# Antibody variants against PqqD

The target is coenzyme PQQ synthesis protein D (PqqD) from Janibacter.

Target sequence: MTPQTHWTVPRGVGWTEAADDQGRSIIYVAPLPDGPVSVLPDQSAVIWLAAVEGGGDVVDMVADVLGHHTDYVRADVEAFVAELVQRGLLRRE

Starting antibody Fv, numbered sequentially along each chain: VH: QVQLVQSGAEVKKPGSSVKVSCKASGGDLNKHILSWVRQAPGQGLEYLGWIYILFRETKYNEKFKGRVTITADKSTSTAYMELSSLRSEDTAVYYCARGLSTDYDRDNKDYWGQGTMVTVSS VL: DVVMTQSPLSLPVTLGQPASISCRSSQSLVTIYGSIYLYWFQQRPGQSPRRLIYKVSNRDSGVPDRFSGSGSGTDFTLKISRVEAEDVGVYYCMQDLENTYTFGQGTKLEIK

The two are predicted to dock like this:
């Protein structure tokens, strides 16, 4: 069986992590040099960090943060990751 | 082996604050929910809150109504719990713990710090 | 808030005899997907707690098979089939229904 899926940030895409007023992560990600900036707040930031820095299963990590079983979050998490891939901000390895 | 090491015992006056640290030896706290639990002398366990350091996400027990602040340093894998406006009933052993509850089978074992005695005395 | 109520609070047991600890929640712990977030912890004298059972009935690694958990809905039980001297301590149930934990008040197990 294949090990868990790995996600990477494509060459030519930059991102940075900042904090909101309450210390929660916000992700700013854009194709460089002139691409539009996407702002990923709240649950979007969690999904991004799980994919890019988590090193584990994205659905599992997001479920842990939200305090729900993976069945509660799977469809939404997978759809958002697919959207990031479609926008060229994330790539499956 | 993962060991959670907490800062030393503290004696505090009512109305002050205390900040307790928790760090893993031989491991990494960033990718796990780290919980804080206290136990007053002769009493049961009481949950305070948790942090998921990687995500900078926190959740707090509403009983404490903003008196508890849980933070972390991602680069050192160290978590901190600060309790403000201390009262005598806050006298307890404060524990950090990893793996109390999970939604997936990544780890079948919990890890607890040695506990930090905080004494609030007027 | 979900309130967890344990009985008995004090449990003297003769060595080698079975022990049973009850835990009741103020609301059902069964999720819409059927998962039940009920856990059991042991605290030996002078030690930090440790988890024995996760999700009602699953033993953690290194927990002897004389410990078993059961229950559903609002009623849960921890059983020790044959109590040994090392089992002395306080036992806590814990729920994690909405990512906020609540412990029972504890059951102190002692050898008669």
């Amino acid at each position: 069986m294949t090990p868990q899926t790995h996600w990477t940030v494509p060459r030519g895409v930059g991102w940075t992590e900042a904090a909101d007023d309450q210390g929660r992560s916000i992700i700013y990600v854009a194709p460089l040099p002139d691409g539009p900036v996407s702002v990923l707040p709240d649950q979007s930031a969690v999904i991004w960090l799980a994919a890019v820095e988590g090193g584990g299963d994205v659905v599992d990590m997001v479920a842990d943060v939200l305090g729900h079983h993976t069945d509660y979050v799977r469809a939404d998490v997978e759809a958002f990751v697919a959207e990031l891939v479609q926008r060229g901000l994330l790539r499956r390895e | 082996q993962v060991q959670l090491v907490q800062s030393g015992a503290e004696v505090k006056k009512p109305g002050s604050s205390v900040k307790v640290s928790c760090k893993a030896s031989g491991g990494d706290l960033n990718k796990h929910i780290l919980s804080w639990v206290r136990q007053a002398p002769g009493q049961g366990l009481e949950y305070l809150g948790w942090i998921y350091i990687l995500f900078r996400e926190t959740k707090y027990n509403e009983k404490f109504k903003g008196r508890v602040t849980i933070t972390a340093d991602k680069s050192t894998s160290t978590a901190y719990m600060e309790l403000s406006s201390l009262r005598s009933e806050d006298t307890a052993v404060y524990y950090c713990a990893r793996g109390l509850s999970t939604d997936y089978d990544r780890d079948n074992k919990d890890y607890w710090g040695q506990g930090t005695m905080v004494t609030v005395s007027s | 808030d979900v309130v967890m109520t344990q009985s008995p609070l004090s449990l003297p047991v003769t060595l080698g005899q079975p022990a049973s600890i009850s835990c009741r929640s103020s609301q059902s712990l069964v999720t819409i997907y059927g998962s039940i977030y009920l856990y059991w912890f042991q605290q030996r004298p002078g030690q930090s707690p440790r988890r024995l059972i996760y999700k009602v009935s699953n033993r953690d690694s290194g927990v002897p098979d004389r410990f078993s958990g059961s229950g559903s809905g609002t009623d849960f039980t921890l059983k020790i089939s044959r109590v040994e001297a090392e089992d002395v301590g306080v036992y806590y149930c814990m729920q994690d229904l909405e990512n906020t934990y609540t412990f029972g008040q504890g059951t102190k197990l002692e050898i008669k």

None of these antibodies was made or assayed, so every structure and outcome is a computed prediction.

## Variant 1

What do heavy-chain Asp103Ser and light-chain Ser35Asn and Asn99Leu do to the starting design?

Prediction: The variant comes out behind, so the start remains the working design. Light-chain Asn99 hydrogen-bonds to the backbone of target Val65, which a leucine side chain cannot do. That may be the cost, since the other two original residues only graze the target, but the variant has no reliable pose.

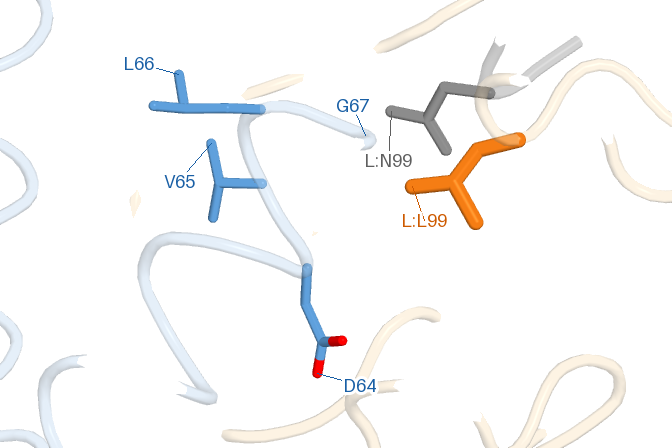
Light-chain Asn99Leu near target Val65 and Gly67, with the old side chain gray, the new one orange and target residues blue. The close-ups each come from a single predicted structure, whose polar contacts are dashed; the text goes by what most predictions agree on, which may be fewer bonds.

## Variant 2

How does heavy-chain Phe55Val fare with light-chain Thr31Tyr?

Prediction: The pair falls far behind. Heavy-chain Phe55 lies against a hydrophobic helical patch of target Val46, Leu49, Ala50, Met61 and Val65, while light-chain Thr31 has no lasting contact. The new arrangement is uncertain, but valine is probably too small to cover that patch.

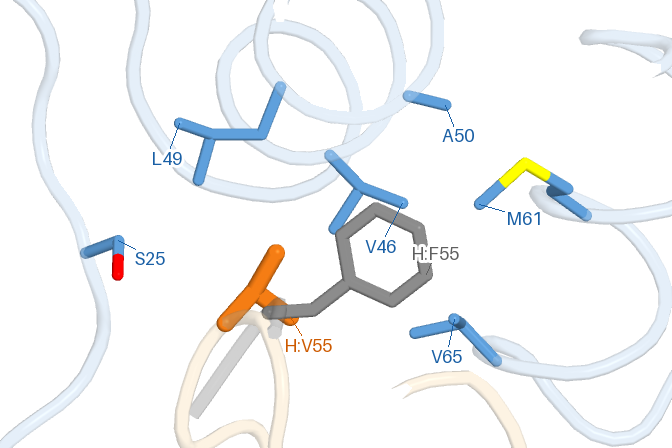
Heavy-chain Phe55Val among target Val46, Leu49, Ala50, Met61 and Val65.

## Variant 3

What follows from heavy-chain Lys31Tyr and light-chain Tyr37Ser?

Prediction: This variant comes out behind. In the working design, heavy-chain Lys31 rests on target Gly54, and light-chain Tyr37 hydrogen-bonds to the backbone of target His69. Serine may not reach that far, or the new ring may fit poorly; no dependable pose settles which.

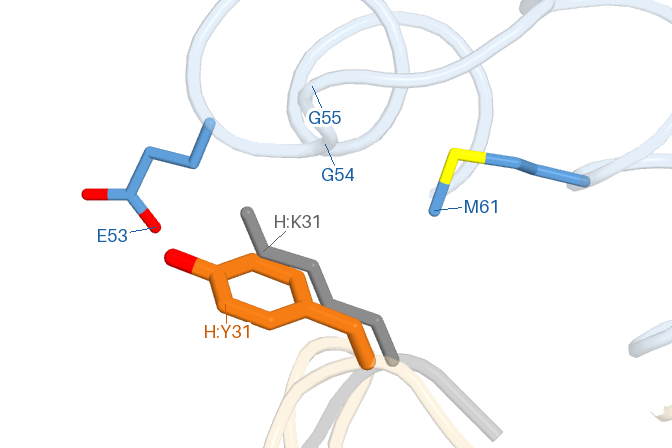
Heavy-chain Lys31Tyr beside target Glu53 and Gly54.

## Variant 4

Where do heavy-chain Leu54Thr and light-chain Ile32Phe leave the design?

Prediction: They put it far behind. Heavy-chain Leu54 leans against target Glu53, and the shorter, polar threonine may lose that packing. Light-chain Ile32 has no regular contact, though a bulkier residue there could also interfere. The variant cannot be placed with confidence.

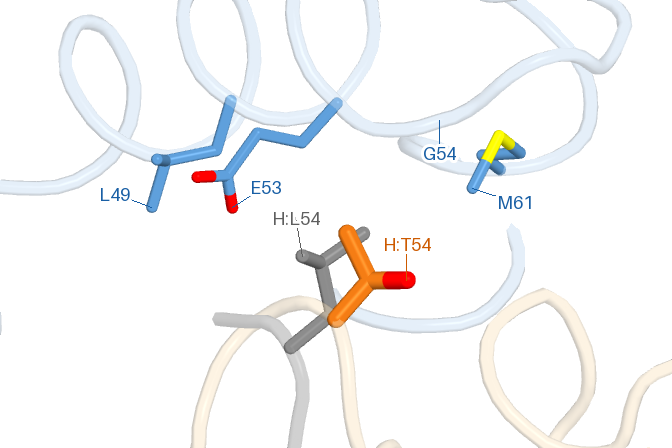
Heavy-chain Leu54Thr with target Leu49 and Glu53.

## Variant 5

What happens with heavy-chain Leu54Tyr and Arg56Glu plus light-chain Asn99Tyr?

Prediction: The combination lands far behind. Heavy-chain Arg56 forms a salt bridge with target Glu17, which glutamate would be expected to repel. The tyrosines may also disturb the contacts of heavy-chain Leu54 with target Glu53 and light-chain Asn99 with target Val65. The pose is unresolved, and no single replacement can be blamed.

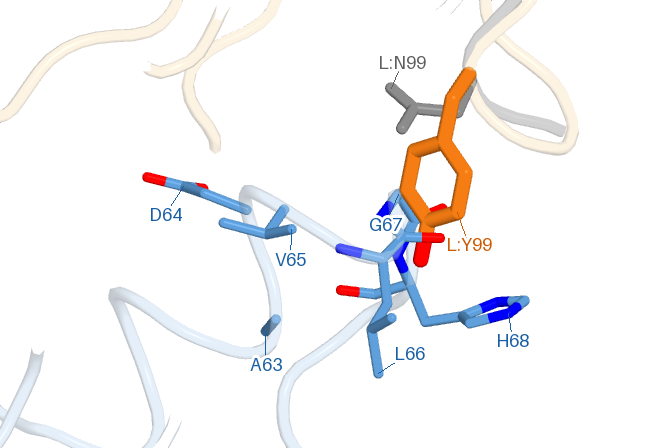
Light-chain Asn99Tyr, laid onto the earlier design's pose, near target Asp64, Val65 and Gly67.

## Variant 6

What is the effect of heavy-chain Phe55Tyr and Asp103Asn?

Prediction: The variant comes out far behind. Tyrosine adds a hydroxyl to the ring that covers the target's hydrophobic patch, and burying an unpaired polar group is usually costly. This seems a likelier cause than changing the glancing contact of heavy-chain Asp103, though there is no trustworthy pose to check.

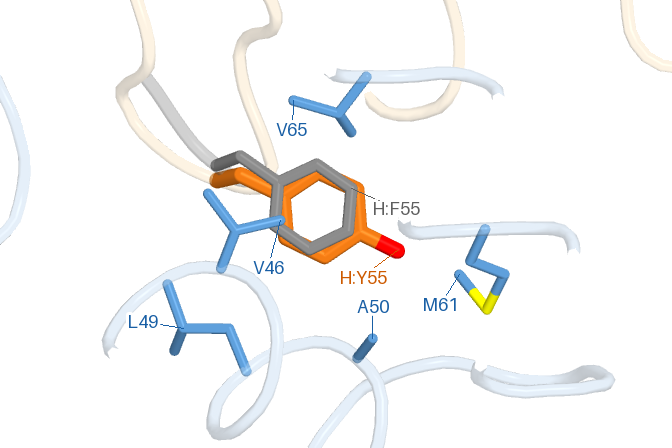
Heavy-chain Phe55Tyr among target Val46, Leu49, Met61 and Val65.

## Variant 7

How do heavy-chain Arg56Thr and Arg106Lys perform with light-chain Ile32Val?

Prediction: Together they come out behind. Heavy-chain Arg56 and Arg106 form salt bridges with target Glu17 and Asp64, respectively, while light-chain Ile32 makes no steady contact. Threonine removes one charge and lysine shortens the other's reach, so weaker pairing is plausible, although the new geometry is unclear.

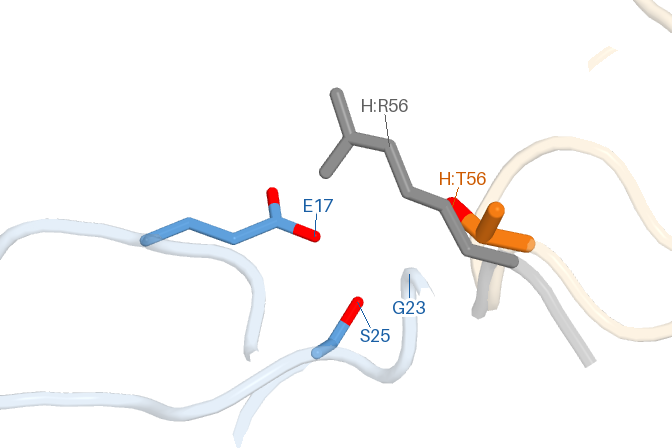
Heavy-chain Arg56Thr near target Glu17, Gly23 and Ser25.

## Variant 8

What does light-chain Ser35Tyr do alone?

Prediction: It comes out ahead and joins the working design. Serine only brushes target His69, whereas tyrosine packs against it, suggesting that the larger side chain closes a gap at this target loop. Elsewhere, the backbone of heavy-chain Phe55 gains a hydrogen bond to target Ser25.

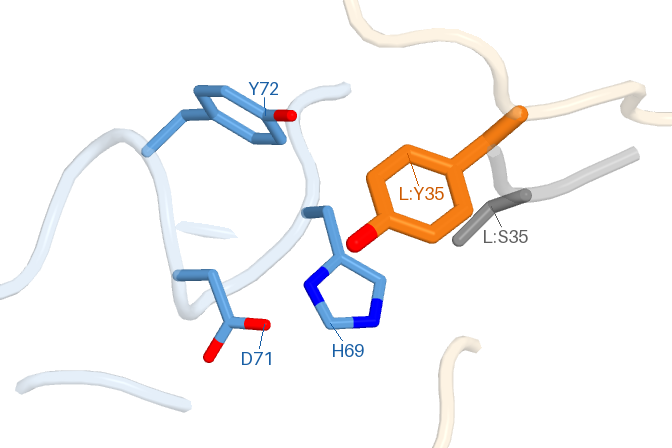
Light-chain Ser35Tyr beside target His69, Asp71 and Tyr72.

## Variant 9

What comes of combining heavy-chain Ile33Pro, Asp103Arg and Arg106Thr?

Prediction: This variant moves far ahead, and all three replacements carry forward. In CDR-H3, Asp103 packs only against target His69. Arg103 stretches across target Ala63, Asp64, Gly67, His68 and His69 and hydrogen-bonds to the Gly67 backbone, while its own backbone bonds to target Asp64 and Thr70.

Heavy-chain Pro33 touches target Asp64 as isoleucine does, and heavy-chain Thr106 gives up the salt bridge to it. A long, positive side chain plausibly suits this acidic neighborhood better than aspartate, but its contribution is not isolated.

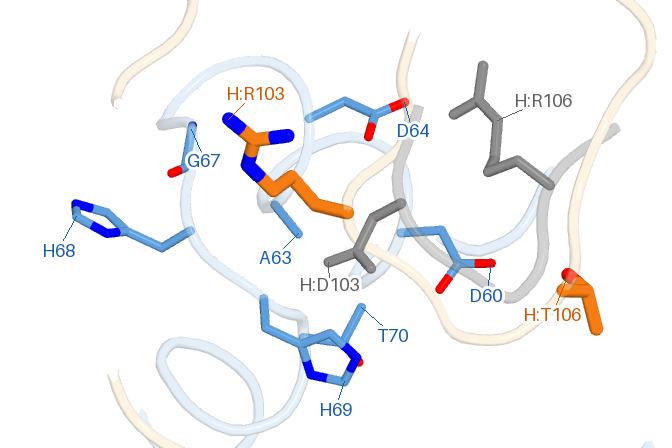
Heavy-chain Asp103Arg and Arg106Thr with target Asp64, Gly67, His68 and His69.

## Variant 10

How does the design respond to heavy-chain Phe55Trp and Thr102Lys?

Prediction: It drops far behind. Tryptophan adds a hydrogen bond to the backbone of target Val46 but loses target Leu49, and lysine loses threonine's faint contact with target Asp64. Heavy-chain Trp50 and Glu57 also leave target Val65, and heavy-chain Leu54 leaves target Glu53. The larger ring may be displacing its neighbors, though lysine could contribute.

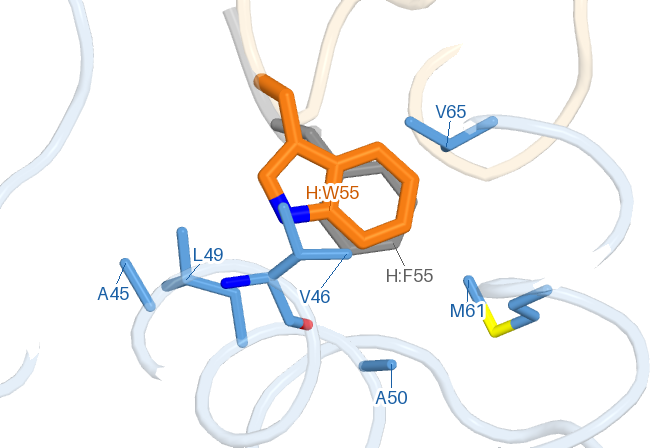
Heavy-chain Phe55Trp among target Val46, Leu49, Ala50 and Val65.

## Variant 11

What does heavy-chain Tyr104Ser change by itself?

Prediction: It finishes about level and is not kept. Tyrosine lies against target Asp60 and Asp64; serine keeps only Asp60 but adds a hydrogen bond to it. The polar contact may offset the lost packing.

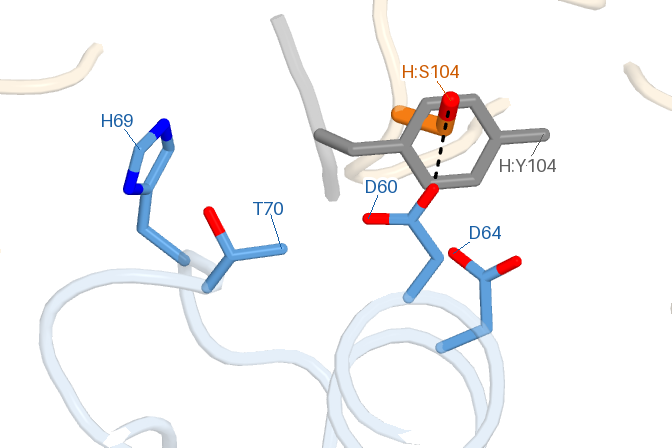
Heavy-chain Tyr104Ser beside target Asp60 and Asp64.

## Variant 12

What results from heavy-chain Trp50Met and Arg103Phe with light-chain Tyr33Val?

Prediction: The three come out far behind. Methionine loses tryptophan's contact with target Val65. Phenylalanine still meets target Ala63 and Asp64 but lacks arginine's hydrogen bonds and its reach along the adjoining loop. Valine touches target His69 in place of Asp71 and Tyr72. Any of these losses could matter, despite a new contact between heavy-chain Tyr52 and target Asp64.

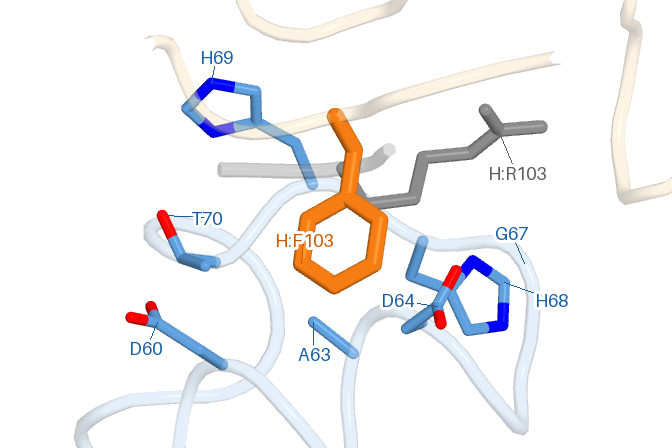
Heavy-chain Arg103Phe with target Ala63, Asp64, Gly67 and His68.

## Variant 13

What happens when heavy-chain Pro33Ile restores the starting residue?

Prediction: The two designs run about even, and proline stays. Either residue packs against target Asp64. Light-chain Asn99 gains contact with target Gly67, while heavy-chain Trp50 loses target Val65. The advance in variant 9 therefore probably comes from one or both of its CDR-H3 replacements.

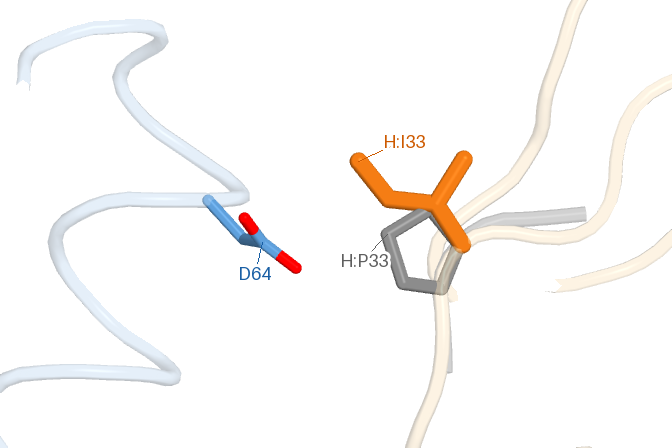
Heavy-chain Pro33Ile next to target Asp64.

## Variant 14

How does heavy-chain Tyr104Ser fare alongside light-chain Tyr35Thr?

Prediction: The pair comes out ahead, giving a new working design. Serine again hydrogen-bonds to target Asp60. Threonine trades tyrosine's packing on target His69 and Asp71, and its bond to Asp71, for a hydrogen bond to His69. Heavy-chain Thr102 gains a hydrogen bond to target Asp64, and light-chain Tyr33 takes over from heavy-chain Arg103 in packing against target His69.

Because Tyr104Ser alone is level, the gain appears to need Tyr35Thr, alone or in combination. The smaller side chains may let both antibody loops settle more favorably.

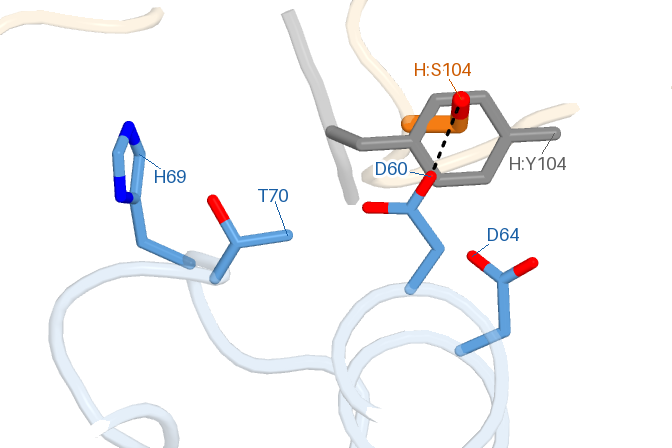
Heavy-chain Tyr104Ser with target Asp60, Asp64 and His69.

## Variant 15

Where do heavy-chain Phe55Trp and Thr102Arg, with light-chain Tyr33Thr, place the design?

Prediction: It ends up far behind. Tryptophan keeps phenylalanine's hydrophobic partners, and arginine turns the hydrogen bond to target Asp64 into a salt bridge. Light-chain Thr33 loses target Asp71 and light-chain Glu98 loses target His68, but new packing appears elsewhere, including heavy-chain Lys31 on target Met61. These contacts do not explain so large a drop.

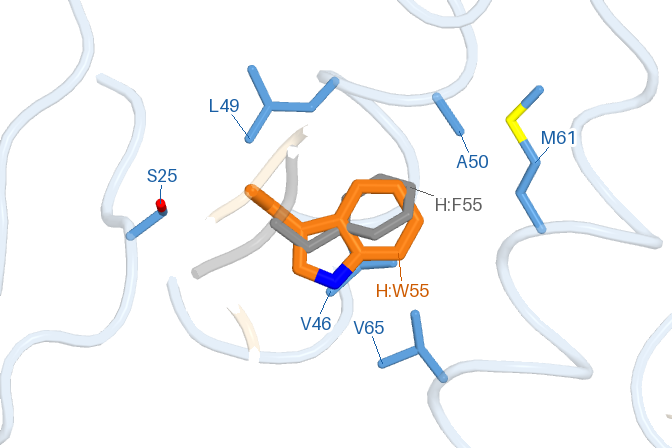
Heavy-chain Phe55Trp beside target Val46, Leu49, Met61 and Val65.

## Variant 16

What is the effect of heavy-chain Glu57Ser?

Prediction: The variant comes out about level, leaving the working design unchanged. Glutamate rests against target Val65 and serine hardly reaches it, which suggests this contact contributes little.

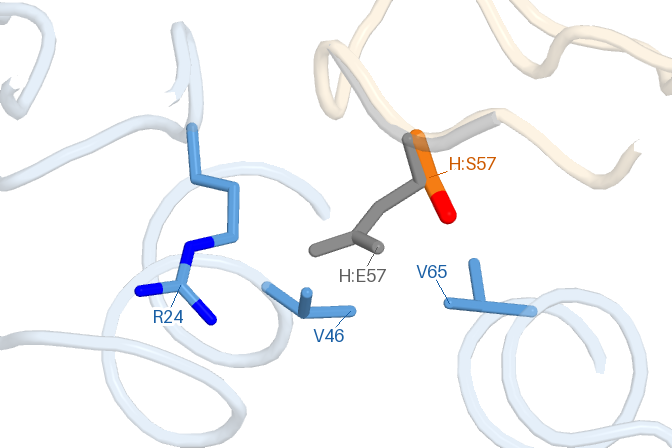
Heavy-chain Glu57Ser near target Arg24, Val46 and Val65.

## The final design

Variant 14 is the overall best and comes out far ahead of the start in the prediction, with a confidently modelled interface. It carries heavy-chain Ile33Pro, Asp103Arg, Tyr104Ser and Arg106Thr, plus light-chain Ser35Thr.

Final sequence: VH: QVQLVQSGAEVKKPGSSVKVSCKASGGDLNKHPLSWVRQAPGQGLEYLGWIYILFRETKYNEKFKGRVTITADKSTSTAYMELSSLRSEDTAVYYCARGLSTRSDTDNKDYWGQGTMVTVSS VL: DVVMTQSPLSLPVTLGQPASISCRSSQSLVTIYGTIYLYWFQQRPGQSPRRLIYKVSNRDSGVPDRFSGSGSGTDFTLKISRVEAEDVGVYYCMQDLENTYTFGQGTKLEIK

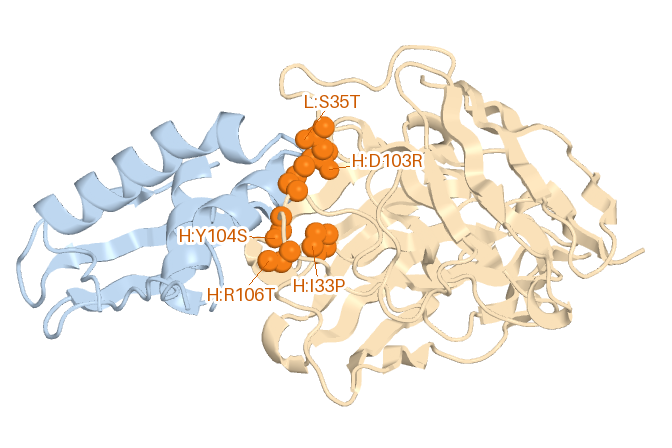
The final complex, with the target pale blue, the binder pale orange and side chains that differ from the start as orange spheres.

## What this target wants from a binder

On the target's hydrophobic helical patch, the predictions favor heavy-chain Phe55, supported by Trp50, Tyr52 and Leu54. Every variant replacing Phe55 or Leu54 falls far behind, though each includes other replacements. Nearby, they favor a positive heavy-chain Arg56 facing target Glu17.

Along target Asp60 to Tyr72, they favor a long, hydrogen-bonding arginine at heavy-chain 103 between small polar residues, Thr102 and Ser104. Light-chain Tyr33 supplies aromatic packing on this stretch, while light-chain Thr35 and Asn99 supply hydrogen bonds. There is more freedom at heavy-chain 33, which accepts proline or isoleucine, and heavy-chain 57, which accepts glutamate or serine.

Judging from combined replacements, the predictions favor avoiding a smaller, larger or more polar residue at heavy-chain 55, loss of positive charge at heavy-chain 56, and long, positive side chains at heavy-chain 102. An added salt bridge is no guarantee of stronger predicted binding.